The target is HisH, the glutaminase subunit of imidazole glycerol phosphate synthase, here from an archaeon. Its site is a patch of strands and loops bordered by helices, and the binder is a minibinder of 87 residues. None of the designs has been made or tested, and all structures and binding effects are predictions.

Target sequence: MELKIAIIDYGAGNIGSAANALRKCRADVSIAKTGKDLQKADAIVLPGVGSFSCAKRLAKLRKPILDSISKKPFLGICLGMQLLFEESEEARGSALGIFSGKVRRLKCKKLPNVGWREVKVRKGRLFSGIRSPIFYFCHSYAIKESENASSFSKAGKENFVASLERENLFAVQFHPEKSGACGLKLLSNFVKIATQAKKRQAELASSVQQMRASARAKGA

Starting binder: QISFNEILARFMNALWERYQKYGKFPTSKYSEKETKKRLKKLLKKFLKKNKLEKYASDDDIDEYVDFAYEQFSAMDGFEFFFTDDDD

The binder's first helix lies against the target's strand residues G115, W116, E118, I134 and Y136. Its third helix and the following loop reach target R131 and S132, W116, the stretch from G180 to C182, and K24. Each round makes one or more replacements in the reference, meaning the best design so far, initially the starting binder.

Round 1 evaluates S3H+W16L, and the predicted effect on binding is strongly unfavorable. Binder S3, in a loop, only grazes target E118, and histidine finds no lasting partner. In the first helix, W16 rests against target W116 and Y136, whereas leucine reaches only Y136. Binder N5, M12 and Q71 also lose some packing. Giving up the contact between the tryptophans is a plausible cause, although the replacements are not separated. Neither is kept.

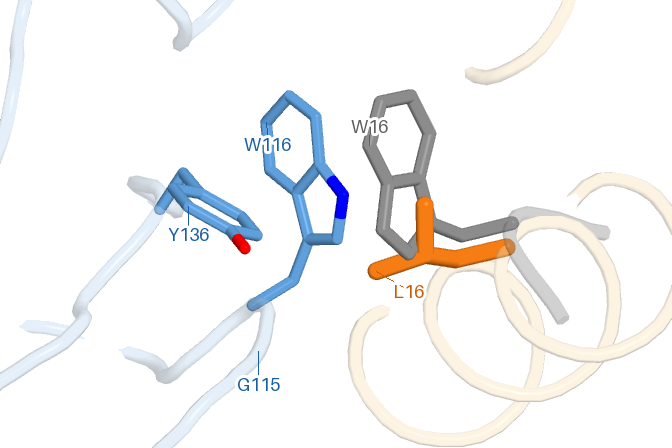
W16L beside target G115, W116 and Y136, with the old side chain gray, the new one orange and target residues blue. Throughout, dashed lines are the polar contacts of just the one model drawn; the description keeps to bonds found in a majority of the models.

In round 2, computed affinity following A9L turns out lower. Binder A9, in the first helix, sits against target I134. Leucine adds contact with target W116, R117 and E118, but binder N5 no longer packs against target S132. The larger side chain may wedge the helix out of position despite touching more of the target. Alanine stays.

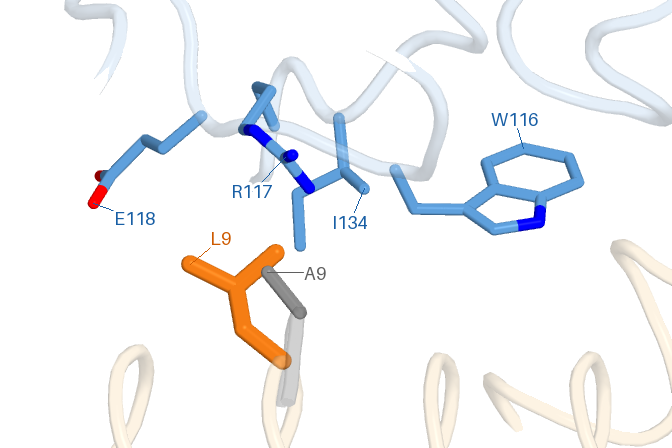
A9L with target W116, R117, E118 and I134.

F67Y, in round 3, is predicted to enhance affinity relative to the reference. Binder F67, in the third helix, lies against target S132. Tyrosine preserves that packing and adds a hydrogen bond to the S132 backbone. The gain probably comes from the hydroxyl, which gives the same ring a way to engage a polar loop. The F67Y design becomes the reference.

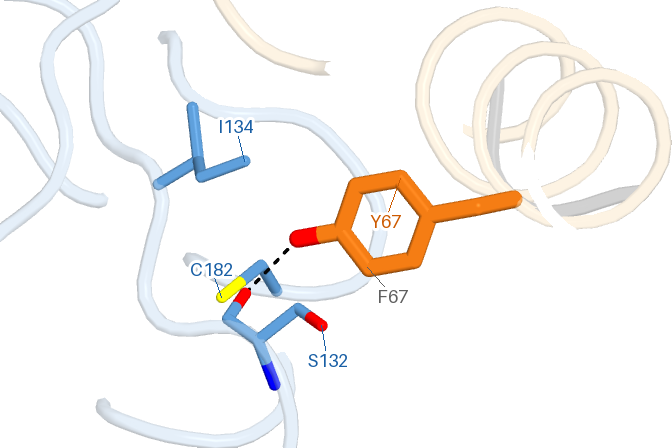
F67Y with target S132, I134 and C182.

If M75F is made, as in round 4, the binder is expected to bind worse. Binder M75, in the loop after the third helix, contacts target W116 and G180. Phenylalanine touches both and extends to target K178 and S179. The added contacts do not explain the decline, though a broad, rigid ring may fit here less comfortably than an aliphatic chain. The replacement is dropped.

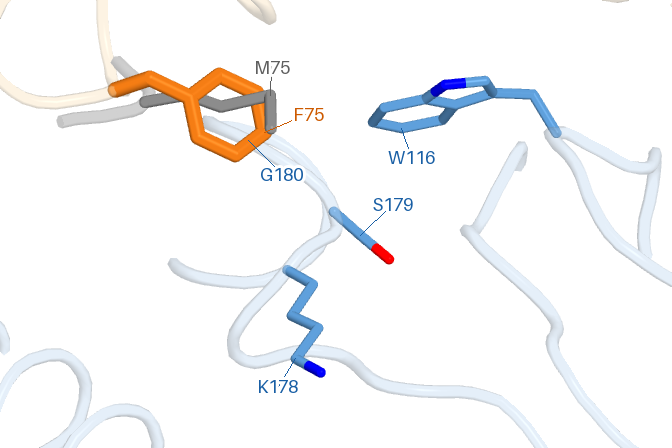
M75F with target W116, K178, S179 and G180.

In round 5, modelled binding by the Y67L+M75I variant surpasses that of the reference. Leucine gives up the tyrosine's hydrogen bond and only brushes target S132, while isoleucine keeps methionine's partners, target W116 and G180. Binder Q71, in the third helix, rearranges: its side chain leaves target A181, settles against W116 and gains hydrogen bonds to the backbone of I134 and S179. Binder N13 loses contact with target G115. Better seating of Q71 may underlie the gain, but neither replacement can be credited alone. Both enter the reference.

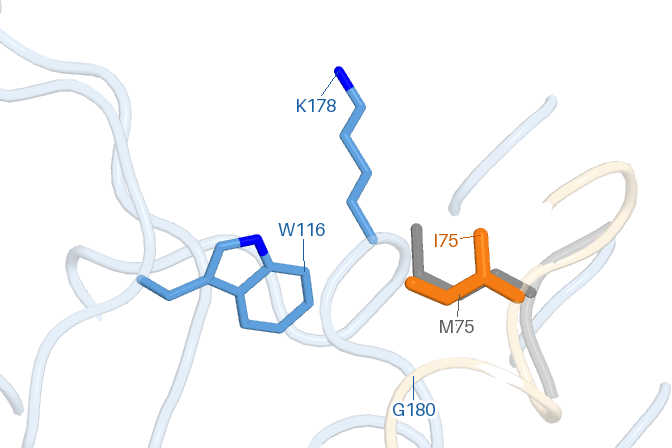
M75I with target W116, K178 and G180.

Round 6 evaluates M12G+D76F, and the prediction is strongly unfavorable. Binder M12, in the first helix, covers target W116 and I134, whereas glycine scarcely reaches W116. The loop residue D76 trades its salt bridge with target K24 for phenylalanine packing against W116. Among other shifts, binder W16 loses target Y136 and binder Q71 loses target W116. Lost hydrophobic cover, glycine's tendency to loosen a helix and the broken charge pair could all contribute. Both replacements are discarded.

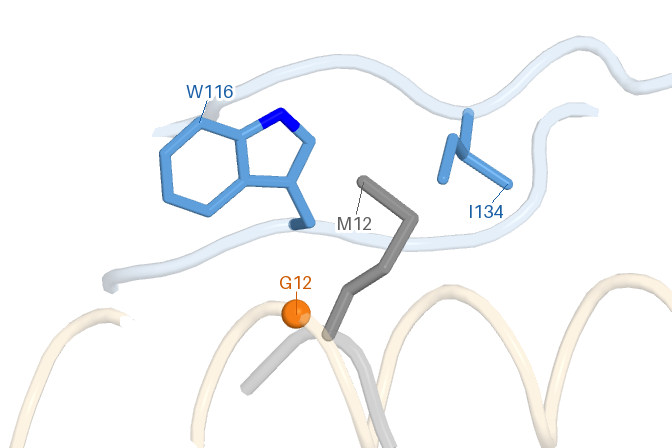
M12G with target W116 and I134.

Predicted affinity following N13Y+D76E, in round 7, comes out lower. Binder N13, in the first helix, packs against target W116 and forms a hydrogen bond to its backbone. Tyrosine lies against target G115 and W116 without that bond. Binder Q71 also loses its packing on target W116 and its bond to the C182 backbone. Glutamate at 76 preserves the salt bridge with target K24, so suspicion falls mainly on the tyrosine. The reference is unchanged.

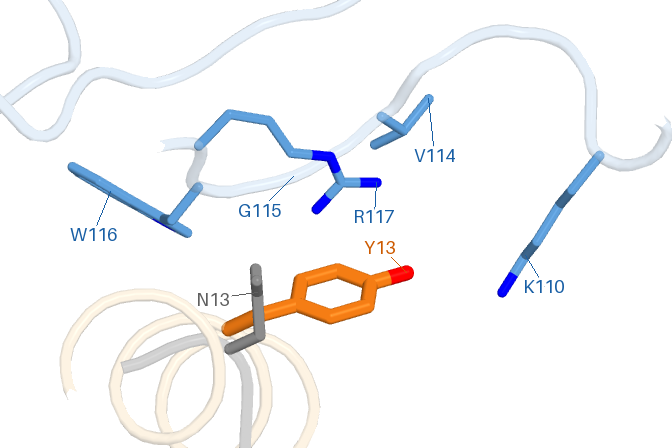
N13Y with target K110, V114, G115, W116 and R117.

W16Q, in round 8, is predicted to reduce affinity. Glutamine forms a hydrogen bond to target W116 but surrenders the tryptophan's packing against both W116 and Y136. Together with the leucine variant of round 1, this suggests that the target's aromatic pair favors a broad ring, for which a polar contact is a poor substitute. W16 is retained.

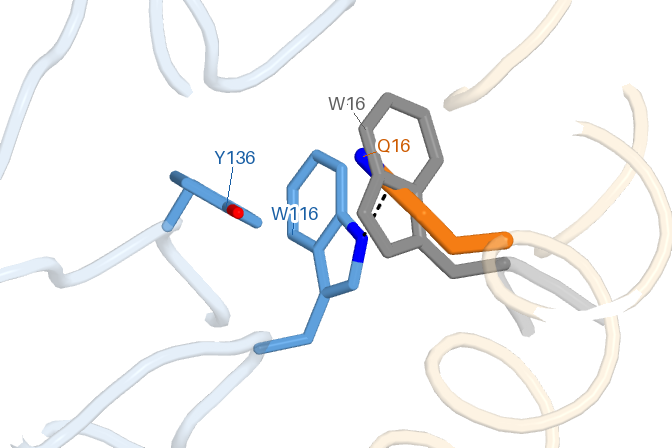
W16Q with target W116 and Y136.

With N5I+A74V in round 9, the binder is expected to bind worse. Binder N5, early in the first helix, forms hydrogen bonds to target E118 and S132. Isoleucine can make neither and packs against target E118 and I134 instead. In the third helix, valine keeps the contacts of A74 with target G180 and A181 and adds L184. The lost polar pairing is the likelier cost, although this round cannot establish that. The pair is not carried forward.

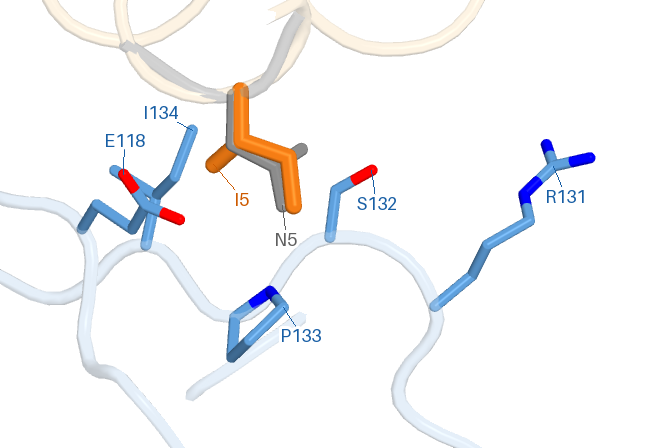
N5I with target E118, R131, S132, P133 and I134.

In round 10, computed binding by the Q1G variant resembles that of the reference. Neither glutamine nor glycine at the binder's amino terminus holds a persistent contact with the target, so removing the side chain presumably costs the interface nothing. The reference keeps Q1.

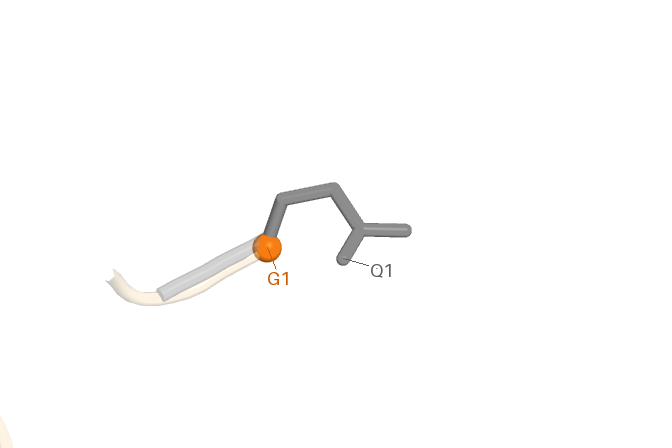
Q1G, with no target residue near enough to be drawn.

Round 11 evaluates A74V alone, and the predicted effect is neutral. Valine again adds target L184 to the alanine's contacts with G180 and A181. There appears to be room for a slightly larger hydrophobic group but little reward for it, and A74 stays. This result also points to N5I as the source of the decline in round 9.

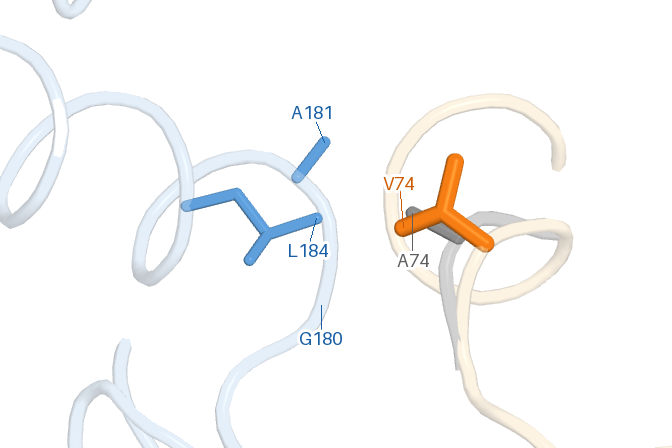
A74V with target G180, A181 and L184.

Modelled affinity following W16Q+L67Y, in round 12, turns out lower. Glutamine again exchanges packing on target W116 and Y136 for a hydrogen bond to W116. Tyrosine restores the bond to the target S132 backbone and packs against S132 and I134. Meanwhile, binder Q71 returns toward target A181, losing its contact with W116 and its bond to the I134 backbone. Since W16Q is unfavorable by itself, the round shows that tyrosine does not rescue it, without settling whether tyrosine or leucine better suits position 67. Neither replacement is adopted.

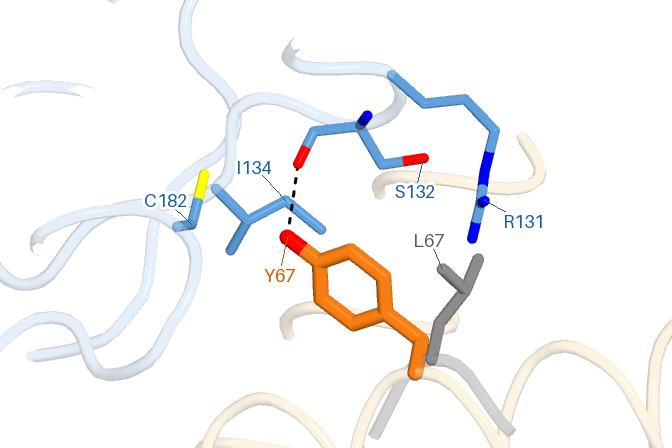
L67Y with target R131, S132, I134 and C182.

E70Y, in round 13, is predicted to preserve affinity. Binder E70, in the third helix, has only marginal contact with target A181 in the reference, and the same holds for tyrosine. The position seems too peripheral for the exchange of a charge for a ring to matter. Glutamate remains.

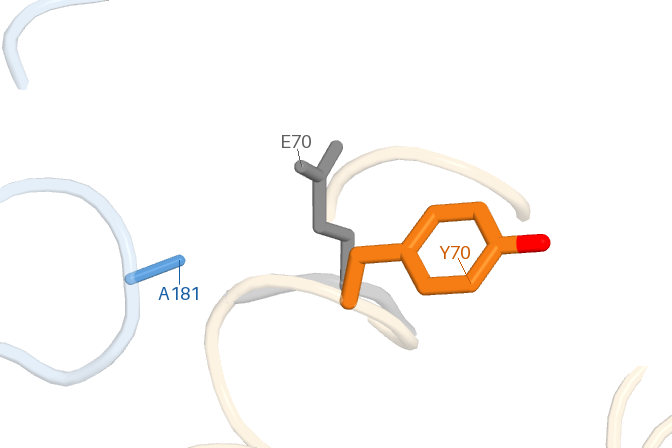
E70Y with target A181.

If S28V+A74V is made, as in round 14, the binder is expected to bind about equally well. Binder position 28 lies in a loop and makes no sustained target contact as either serine or valine. V74 once more reaches target L184, and binder Q71 gains a hydrogen bond to the target A181 backbone. These additions bring no evident benefit, in keeping with A74V alone, and the reference stands.

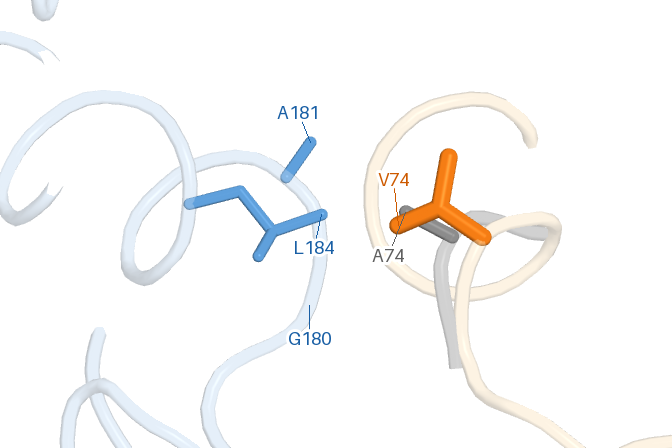
A74V with target G180, A181 and L184.

In round 15, predicted binding by the N13I variant trails far behind that of the reference. Isoleucine still packs against target W116 but has no polar side-chain group to bond with its backbone. A strand's backbone group covered by hydrocarbon and left without a partner would be costly, which may explain the loss. A bond gained between binder Q71 and the target A181 backbone does not compensate. N13 is kept.

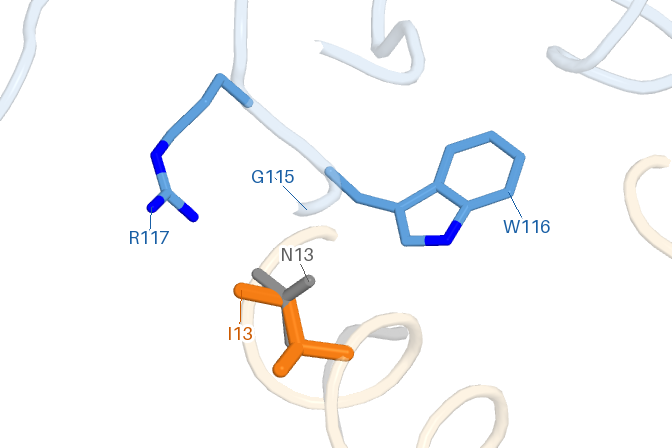
N13I with target G115, W116 and R117.

Round 16 evaluates N13Y alone, and the prediction is unfavorable. As in round 7, the ring lies against target G115 and W116 without the backbone hydrogen bond, and binder Q71 loses its packing on target W116 and its bond to C182. The tyrosine is therefore enough to account for that earlier decline. Both tyrosine and isoleucine forfeit the asparagine's bond, which suggests that this bond matters more than bulk. The replacement is set aside.

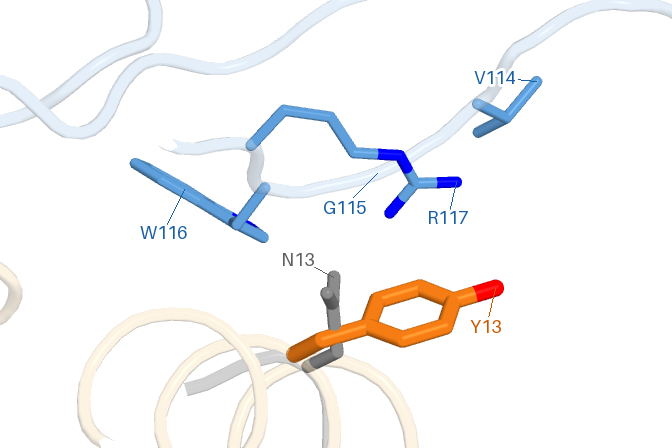
N13Y with target V114, G115, W116 and R117.

Computed affinity following N5D, in round 17, is essentially unchanged. Aspartate keeps the asparagine's packing against target E118 and S132 and its hydrogen bond to S132. The bond to E118 gives way to a close approach of like charges, with no apparent penalty. Since isoleucine loses the S132 bond as well and fares worse, a small polar side chain that pairs with S132 seems to be what counts. The reference keeps N5.

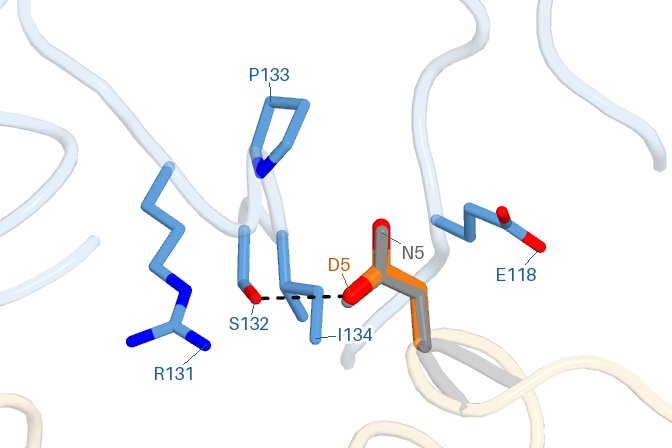
N5D with target E118, R131, S132, P133 and I134.

The best design overall is the reference established in round 5, which differs from the start by F67L+M75I. Its interface is modelled with confidence, and it is predicted to bind far better than the starting binder.

Final binder: QISFNEILARFMNALWERYQKYGKFPTSKYSEKETKKRLKKLLKKFLKKNKLEKYASDDDIDEYVDLAYEQFSAIDGFEFFFTDDDD

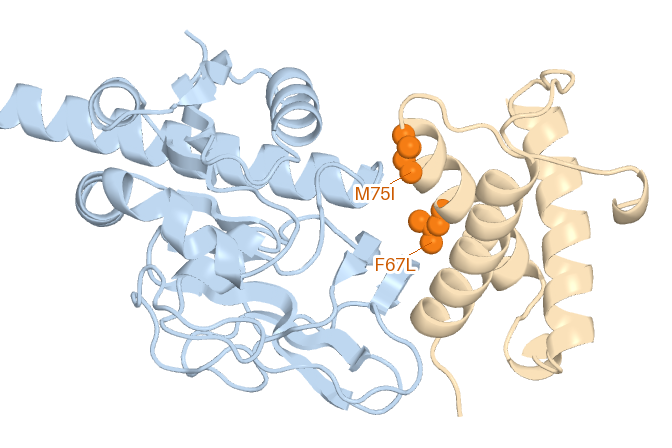
The final complex, with the target pale blue, the binder pale orange and the side chains that differ from the start as orange spheres.

The predictions favor a binder that surrounds target W116 and I134 with hydrophobic side chains while pairing with the nearby backbone. In the first helix, that means a small residue at 9, tryptophan at 16 against target W116 and Y136, and asparagine at 13 for the W116 backbone. Position 5 suits asparagine or aspartate, either of which bonds to target S132. Methionine at 12 and an acidic residue at 76, facing target K24, are worth preserving, although the evidence for them comes from their joint loss.

In the third helix and its loop, the favored arrangement combines leucine at 67 with isoleucine at 75, and has Q71 bonded to the target backbone at I134, S179 and C182. Binder L8 and F72 add hydrophobic packing and E63 forms a salt bridge with target R131, but these positions, like 71, are never varied. Positions 1, 28, 70 and 74 tolerate the replacements tried without benefit. The predictions argue against leucine at 9, phenylalanine at 75, a smaller side chain at 16, and any trade of the hydrogen bonds at 5 and 13 for hydrophobic bulk.